The surface that this nanobody covered on its target, a DUF306 domain-containing protein from a Gammaproteobacteria bacterium, was a set of β-strands and adjoining loops, with aromatic and aliphatic side chains among polar ones. All complexes were modelled, and all binding outcomes were predicted from them rather than measured.

Target sequence: MIRYFCFSLLLFFCLNINASSLSNKSIICSTNKFTVKGGFVFTSDNTLDRYNILLNLDTGKQYIKKSSHCYTLINNEYAITEKSIDKGCGKPNSYIDSNSLEYMMLFDEYMLSANCSLFDGDLIEAINNSLIK

Starting nanobody, numbered sequentially along the chain: QVQLQESGGGLVQAGGSLRLSCAASAALDSNVIVGWYRQAPGKERAAAAAAGGGGSTYAADSVKGRFTISRDNAKNTVYLQMNSLKPEDTAVYYCAAQPEGGLGLEYWGQGTQVTVSS

Predicted complex (target, then binder):
């Protein structure tokens, strides 16, 4: 019973895991007509790297911060965890629509959104070229 | 979506002053960084001044001592006081906001022109 049940579950999970359309792909994101705002590298069926652009208030220069997170496909959205992998992942706080590649993050009074697209190139170089100097 | 609206730009003689305002449609609290960016003709956009929610501020070396950024959270407004203006300060000035934890500078105003005559 346990082996039969586990085999059924494993087969179902394997099919769902292999259905991820973004595994080993990169997307680049922007929020307005001015600049690229960051991107994602989908490192496996349930992990990704997020590349954020932050402003250093001591120097006035932008920099790129990478963090690795868990994700799951829920209701046609890639739900991305707030906490990084090394912090235990936890609850999701941001989402990428699997069809439109619209990115959304909700916190407090703000809704952050970006439009993302598949990127075939050096993602870090592309983001670096967009930074405000 | 948060909307930002700049005002207070215009034409001013060298040595004069202007005060730019950026009105936000959502609360500007401790988790939002707001900055003023400028783009002179033929130049790339650059940060002029920025304010974090914790009271930290940034000013570019070219404007230190002349430009002061301040926030009125009750009015959801950020100000850039520009004193001792020079012709090289001529640019379109943009207000931008970055909520903490976002991808980057997420919300931009449409810009306001500042022209400093010699």
């Amino acid at each position: 019973m346990i082996r039969y049940f586990c085999f059924s579950l494993l087969l179902f999970f394997c099919l769902n895991i292999n259905a991820s359309s973004l595994s080993n792909k990169s997307i680049i994101c922007s929020t307005n007509k001015f600049t690229v705002k960051g991107g994602f590298v989908f490192t496996s069926d349930n992990t990704l790297d997020r590349y954020n652009i932050l402003l250093n208030l001591d120097t006035g220069k932008q920099y790129i911060k990478k963090s690795s997170h868990c994700y799951t496909l829920i209701n046609n959205e890639y739900a991305i965890t707030e906490k990084s992998i090394d912090k235990g992942c936890g609850k999701p706080n941001s989402y990428i629509d699997s069809n439109s590649l619209e990115y959304m993050m909700l916190f407090d009074e703000y809704m952050l959104s970006a439009n993302c697209s598949l990127f075939d190139g050096d993602l870090i170089e592309a983001i670096n070229n967009s930074l405000i100097k | 979506q948060v909307q930002l609206q700049e005002s207070g730009g215009g034409l001013v003689q060298a040595g004069g002053s202007l005060r730019l305002s950026c009105a936000a449609s959502a609360a500007l609290d401790s988790n939002v960084i707001v900055g003023w960016y400028r783009q002179a003709p033929g130049k790339e956009r650059a940060a002029a001044a920025a304010a974090g929610g914790g009271g930290s501020t940034y000013a570019a070396d070219s404007v230190k001592g002349r430009f002061t950024i301040s926030r009125d959270n009750a009015k959801n407004t950020v100000y850039l006081q520009m004193n001792s203006l020079k012709p090289e300060d001529t640019a379109v000035y943009y207000c931008a906001a970055q909520p903490e934890g976002g991808l980057g500078l997420e919300y931009w105003g449409q810009g306001t022109q500042v022209t400093v005559s010699s």

At the outset, L103 in the binder's CDR3 lay against target C29, K37, F40, R50 and Y103, while binder P99 met target F107, Y110 and L112. In CDR2, Y58 covered target L57, T59 and G60.

The first design, A50K/G102D, changed A50 in CDR2, which grazed target L55 and L57, and G102 in CDR3, which grazed target N52 and L112. It was predicted to bind more loosely than the starting nanobody. No reliable pose emerged, so I could only suspect that added charge or bulk suited these largely nonpolar spots poorly.

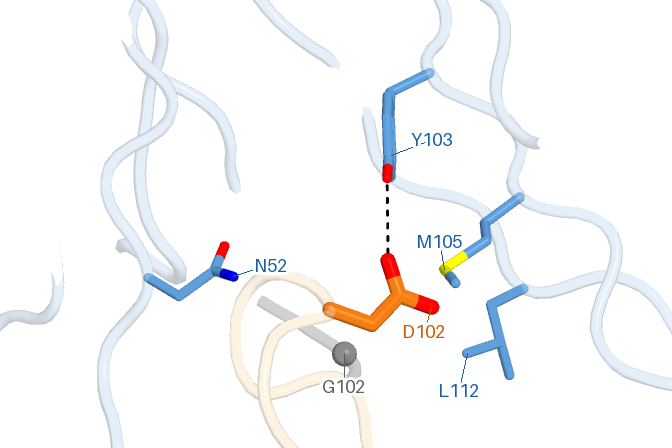
G102D is shown with the old residue in gray, the new one in orange, and target N52, Y103, M105 and L112 in blue. These views use one predicted model apiece and draw its polar contacts as dashes; the text follows the consensus of the predictions, so the two can differ.

S56I/L105I altered two light contacts: CDR2's S56 with target L57, and CDR3's L105 with target T31, K37 and Q62. Predicted affinity stayed about level, and the starting design was retained. Binder I56 now packed against target L57 while I105 only brushed target K37, perhaps a small gain offsetting a small loss.

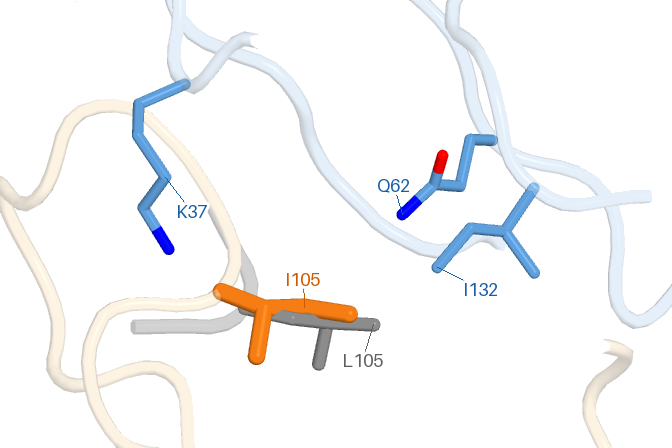
L105I is shown with target K37, Q62 and I132.

D29I/P99M replaced D29 in CDR1, which had no steady partner, and P99, which rested on target F107, Y110 and L112. According to the model, binding increased, and this became the running best. Binder I29 reached target F107 and Y110, and M99 added target M105 to proline's contacts. Fuller coverage of this hydrophobic patch probably helped, though the pair left the credit unassigned.

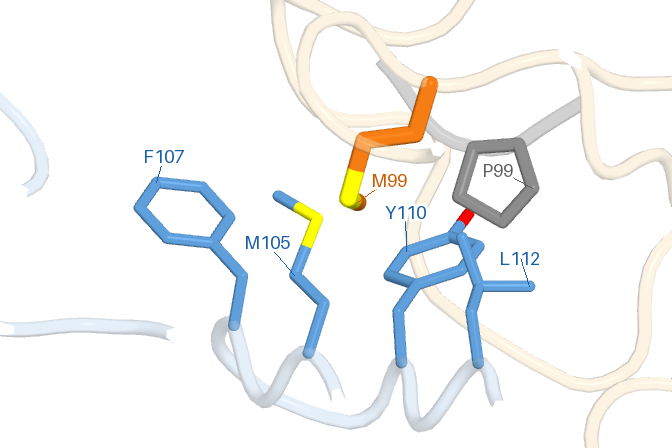
P99M is shown with target M105, F107, Y110 and L112.

I33L/L105Y changed CDR1's I33, which sat on target L57, and L105, by now against target T31, K37, L112, S113 and A114. So mutated, the binder was expected to bind less strongly. It could not be placed with confidence, leaving open whether altered branching or the larger ring was responsible.

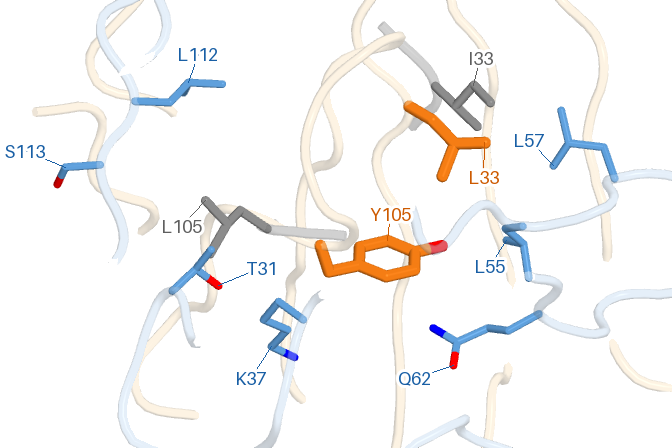
L105Y and I33L are shown with target T31, K37, L55, L57 and L112.

A27N/E106Q involved CDR1's A27, which made a backbone hydrogen bond to target Y110, and CDR3's E106, hydrogen-bonded to target Q62. Modelled binding was probably indistinguishable from the running best, and neither mutation was kept. Binder Q106 preserved its bond and added a backbone bond to target T31, but binder I29, V32 and M99 all lost their packing on target Y110. The changes may have cancelled.

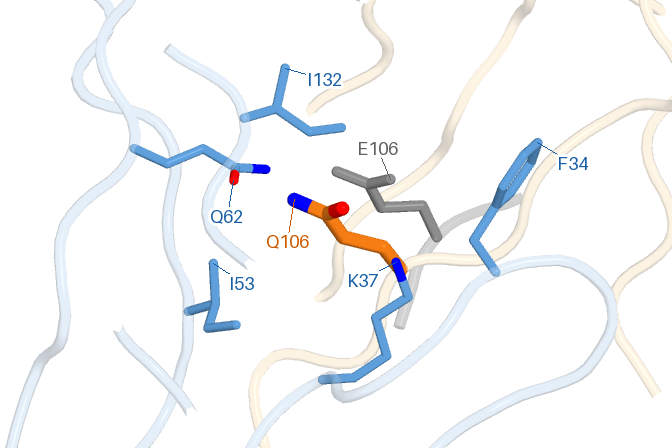
E106Q is shown with target F34, K37, I53, Q62 and I132.

Y58P/Y107W replaced two binder tyrosines: Y58, on target L57, T59 and G60, and CDR3's Y107, which lay on target Y110 and L112 and bonded to the backbone of M111. Predicted affinity went down. There was no dependable pose, but proline would remove an aromatic surface and constrain the backbone, and tryptophan lacks tyrosine's hydroxyl.

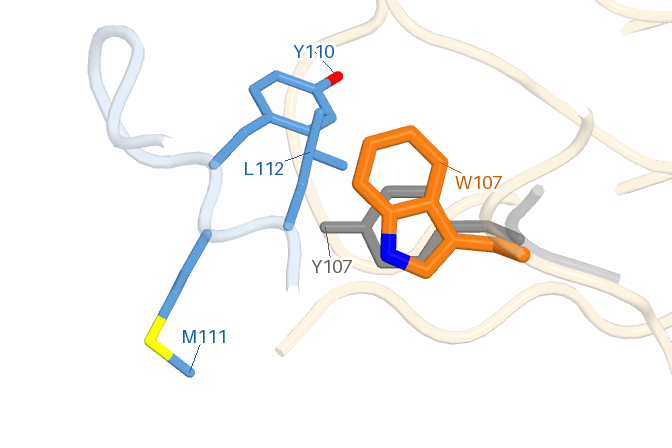
Y107W is shown with target Y110, M111 and L112.

E106F put an aromatic ring in place of the glutamate bonded to target Q62. The model left binding essentially unaffected, so the running best stood. The ring packed on that same glutamine, while binder L105 lost target K37, L112 and S113. The charge at binder position 106 seemed dispensable.

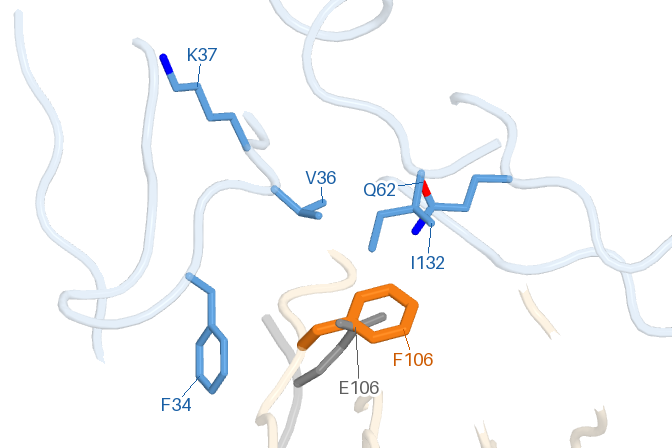
E106F is shown with target F34, V36, K37, Q62 and I132.

E100Y replaced a CDR3 glutamate that lay against target L54 and formed a salt bridge with target K65. With this mutation, the binder was predicted to hold less strongly. Tyrosine kept the packing but not the salt bridge, making the lost charge pair the likely cause.

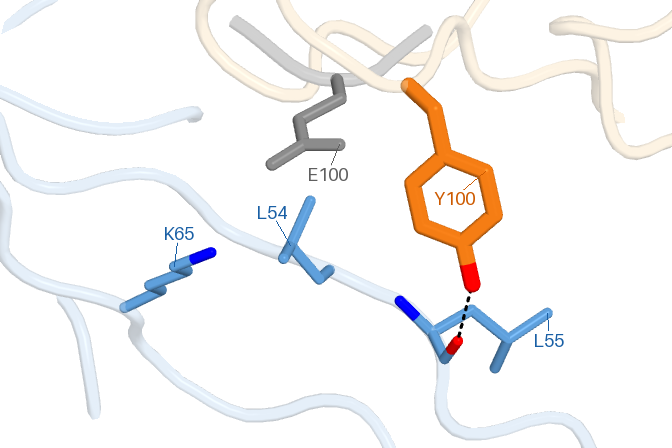
E100Y is shown with target L54, L55 and K65.

L103W enlarged the leucine seated among target C29, F40, R50 and Y103, whose backbone bonded to target N52 and I53. The prediction flagged it as looser than the running best. No trustworthy pose resulted; the indole may have been too large for the site.

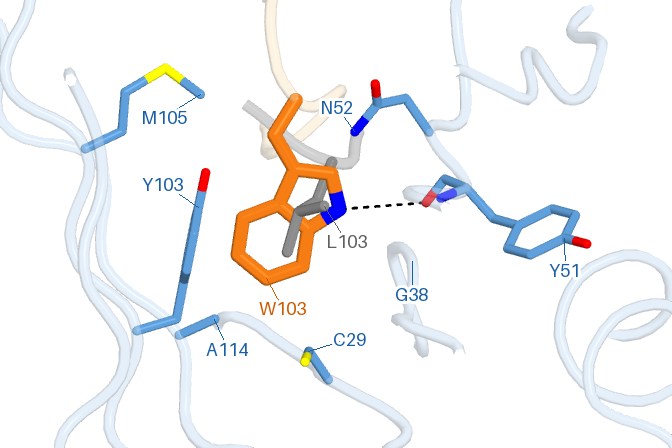
L103W is shown with target C29, G38, Y51, N52 and Y103.

I33E/G104P changed I33, on target L57, and CDR3's G104, whose backbone bonded to target K37. Computed affinity fell, and the binder's placement was uncertain. A carboxylate beside leucine could have been costly, as could proline, which lacks both glycine's flexibility and its amide hydrogen.

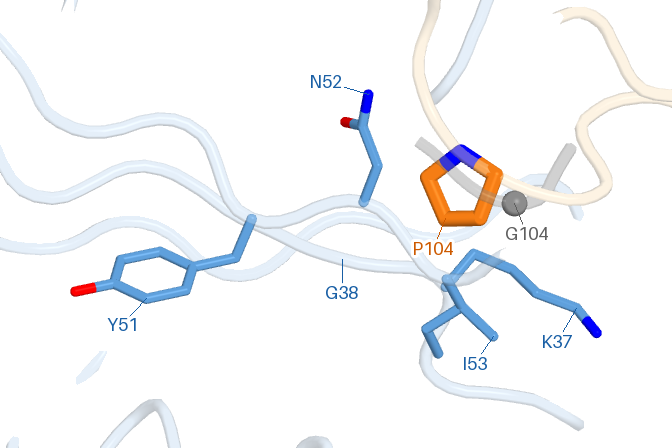
G104P is shown with target K37, G38, Y51, N52 and I53.

Y58R/L105E put charges at binder Y58, over target L57, T59 and G60, and at binder L105, against target T31, K37 and L112 through A114. According to the model, binding decreased greatly. With no convincing pose to inspect, my inference was that one or both sites needed the nonpolar packing of the original residue.

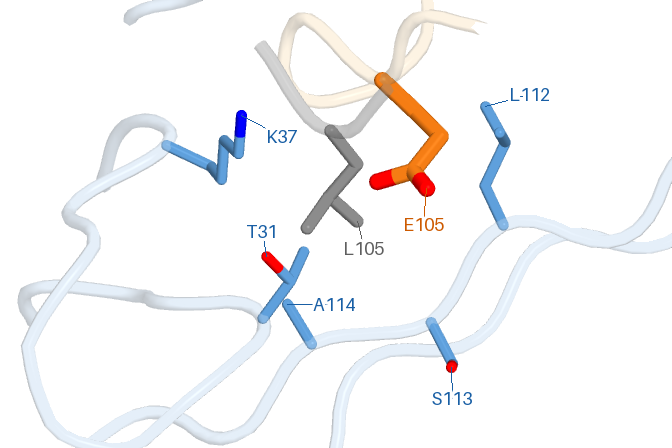
L105E is shown with target T31, K37, L112, S113 and A114.

I29S swapped the isoleucine on target F107 and Y110 for a small polar residue. This binder was expected to bind less strongly. Serine found no steady partner, and binder L105 also lost target K37 and A114. Because the mutation came alone, it suggested that isoleucine had contributed to the earlier D29I/P99M gain.

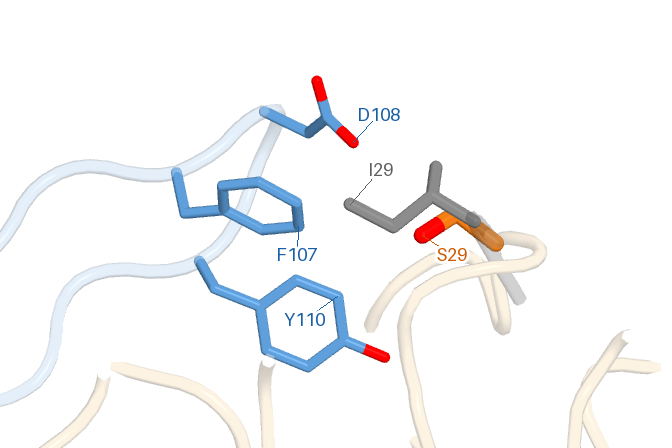
I29S is shown with target F107, D108 and Y110.

G101F added a side chain to a CDR3 glycine whose backbone bonded to target Y103. It was predicted to be tighter and became the running best. The ring lay against target M105, F107, Y110 and L112, while binder M99 gave up target F107 and binder G102 gained a backbone bond to target R50. Burying more of the hydrophobic patch was the likely benefit.

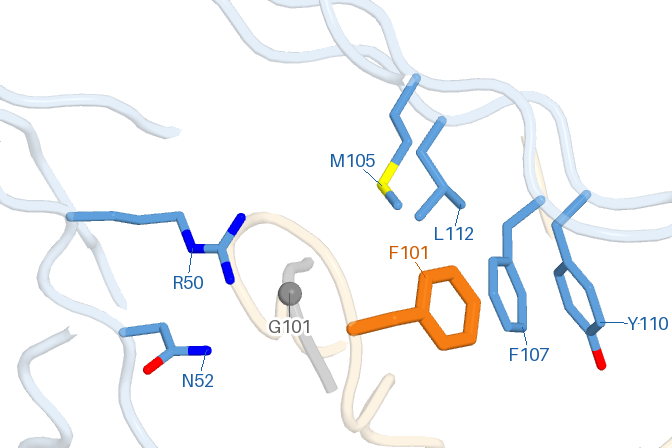
G101F is shown with target R50, N52, M105, F107, Y110 and L112.

V32I/L103F enlarged CDR1's V32, on target Y110, and L103, then among target C29, G38, G39, F40, R50 and Y103. Predicted affinity dropped sharply. Binder I32 kept its partner, but F103 lost target R50 and a backbone bond to target Y103, and binder F101, G102 and L105 also shed contacts. The ring may have displaced the loop, although V32I could not be excluded.

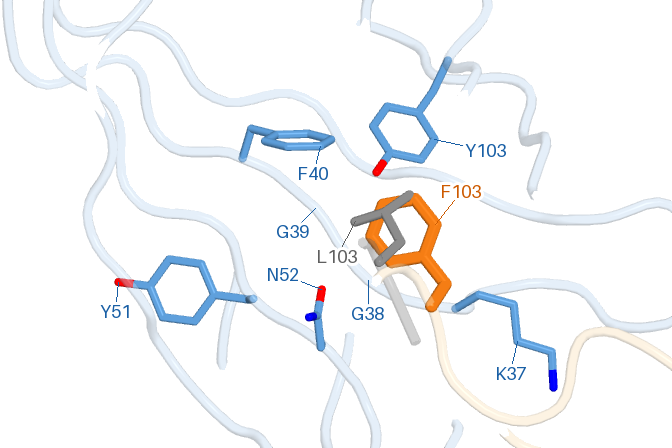
L103F is shown with target K37, G38, G39, F40 and Y103.

A50N/E106Q changed A50, still only skimming target L55 and L57, and E106, which bonded to target Q62 and, through its backbone, to target T35. The model indicated increased binding, and both mutations were carried forward. Binder N50 packed against target L55, Q106 made backbone bonds to target T31 and T35, and framework R45 reached target F34. E106Q had brought no gain alongside A27N, which hinted at a role for N50, but the background differed.

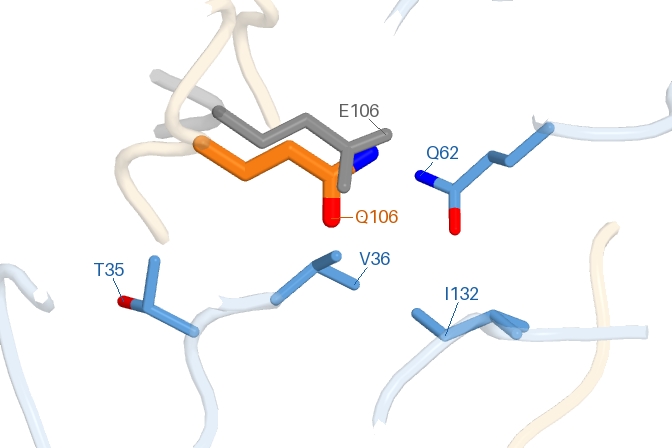
E106Q is shown with target T35, V36, Q62 and I132.

I33P/L103A replaced I33, now on target L55 and L57, and L103, which sat among target C29, F40, R50 and Y103 and paired its backbone with target I53. So changed, the binder was expected to bind far less strongly. No reliable complex was obtained. Alanine probably left the leucine's site underfilled, and proline may have distorted CDR1.

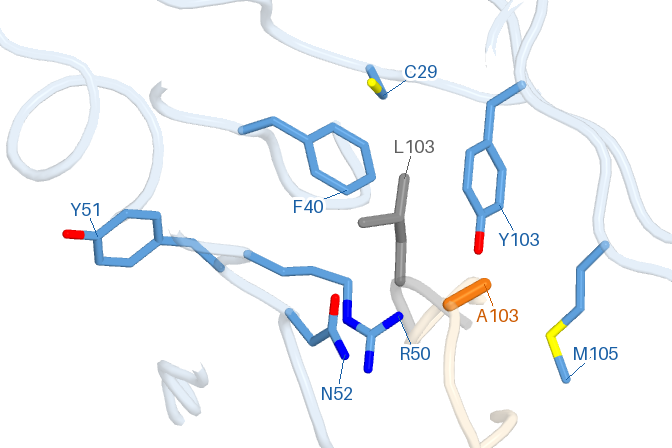
L103A is shown with target C29, F40, R50 and Y103.

A27N/M99P changed A27, whose backbone bonded to target E109 and Y110, and restored proline in place of M99, which lay on target Y110 and L112. It was predicted to be tighter than the running best and replaced it. Binder N27 kept the backbone bonds and added packing and a hydrogen bond with target E109, while P99 retained target L112. With binder F101 covering the patch, methionine may have become redundant and proline may have steadied the loop, but neither mutation was tested alone.

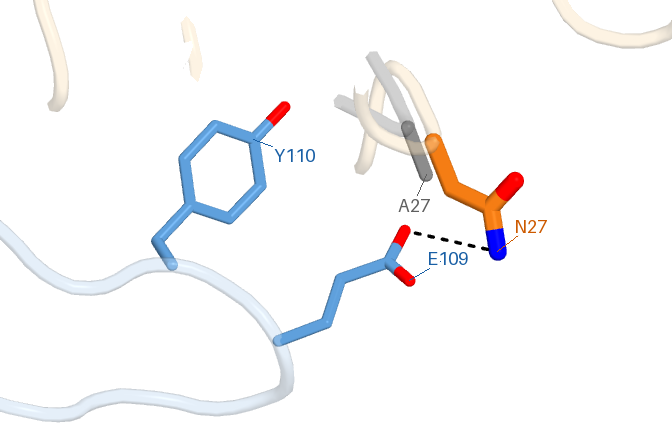
A27N is shown with target E109 and Y110.

That design was the overall best. It carried A27N/D29I/A50N/G101F/E106Q, had a confidently modelled interface, and was predicted to bind far better than the starting nanobody.

Final sequence: QVQLQESGGGLVQAGGSLRLSCAASANLISNVIVGWYRQAPGKERAAAANAGGGGSTYAADSVKGRFTISRDNAKNTVYLQMNSLKPEDTAVYYCAAQPEFGLGLQYWGQGTQVTVSS

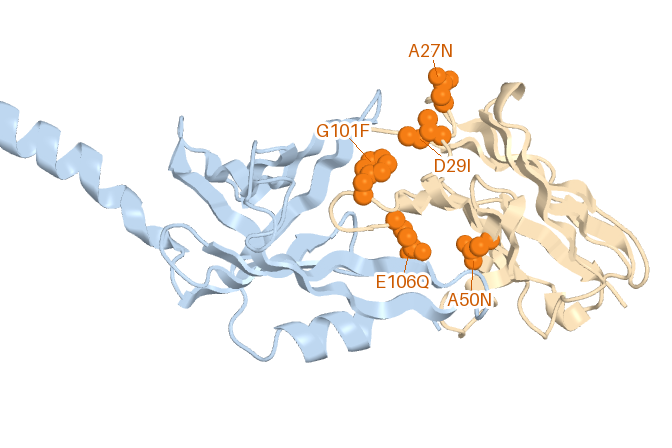
The final complex is shown with the target in pale blue, the binder in pale orange, and the side chains that differ from the start as orange spheres.

The predictions favored hydrophobic coverage of target M105, F107, Y110 and L112, best supported for binder I29 and F101. They also favored glutamate at binder position 100, whose replacement cost a salt bridge to target K65, and leucine at 103, against target C29, F40, R50 and Y103; every design with a larger or smaller residue at 103 fared worse. Binder I33 and Y58, near target L57, and Y107, on target L112, seemed worth preserving, as did an aliphatic residue at 105, although all were varied only in pairs. Neutral amides at binder 27, 50 and 106 suited the final interface without earning individual credit, and 106 tolerated quite different side chains. The predictions disfavored resizing binder L103, stripping the hydrophobic side chain from position 29, and designs that introduced charges beside the target's leucines or prolines at binder positions 33, 58 or 104.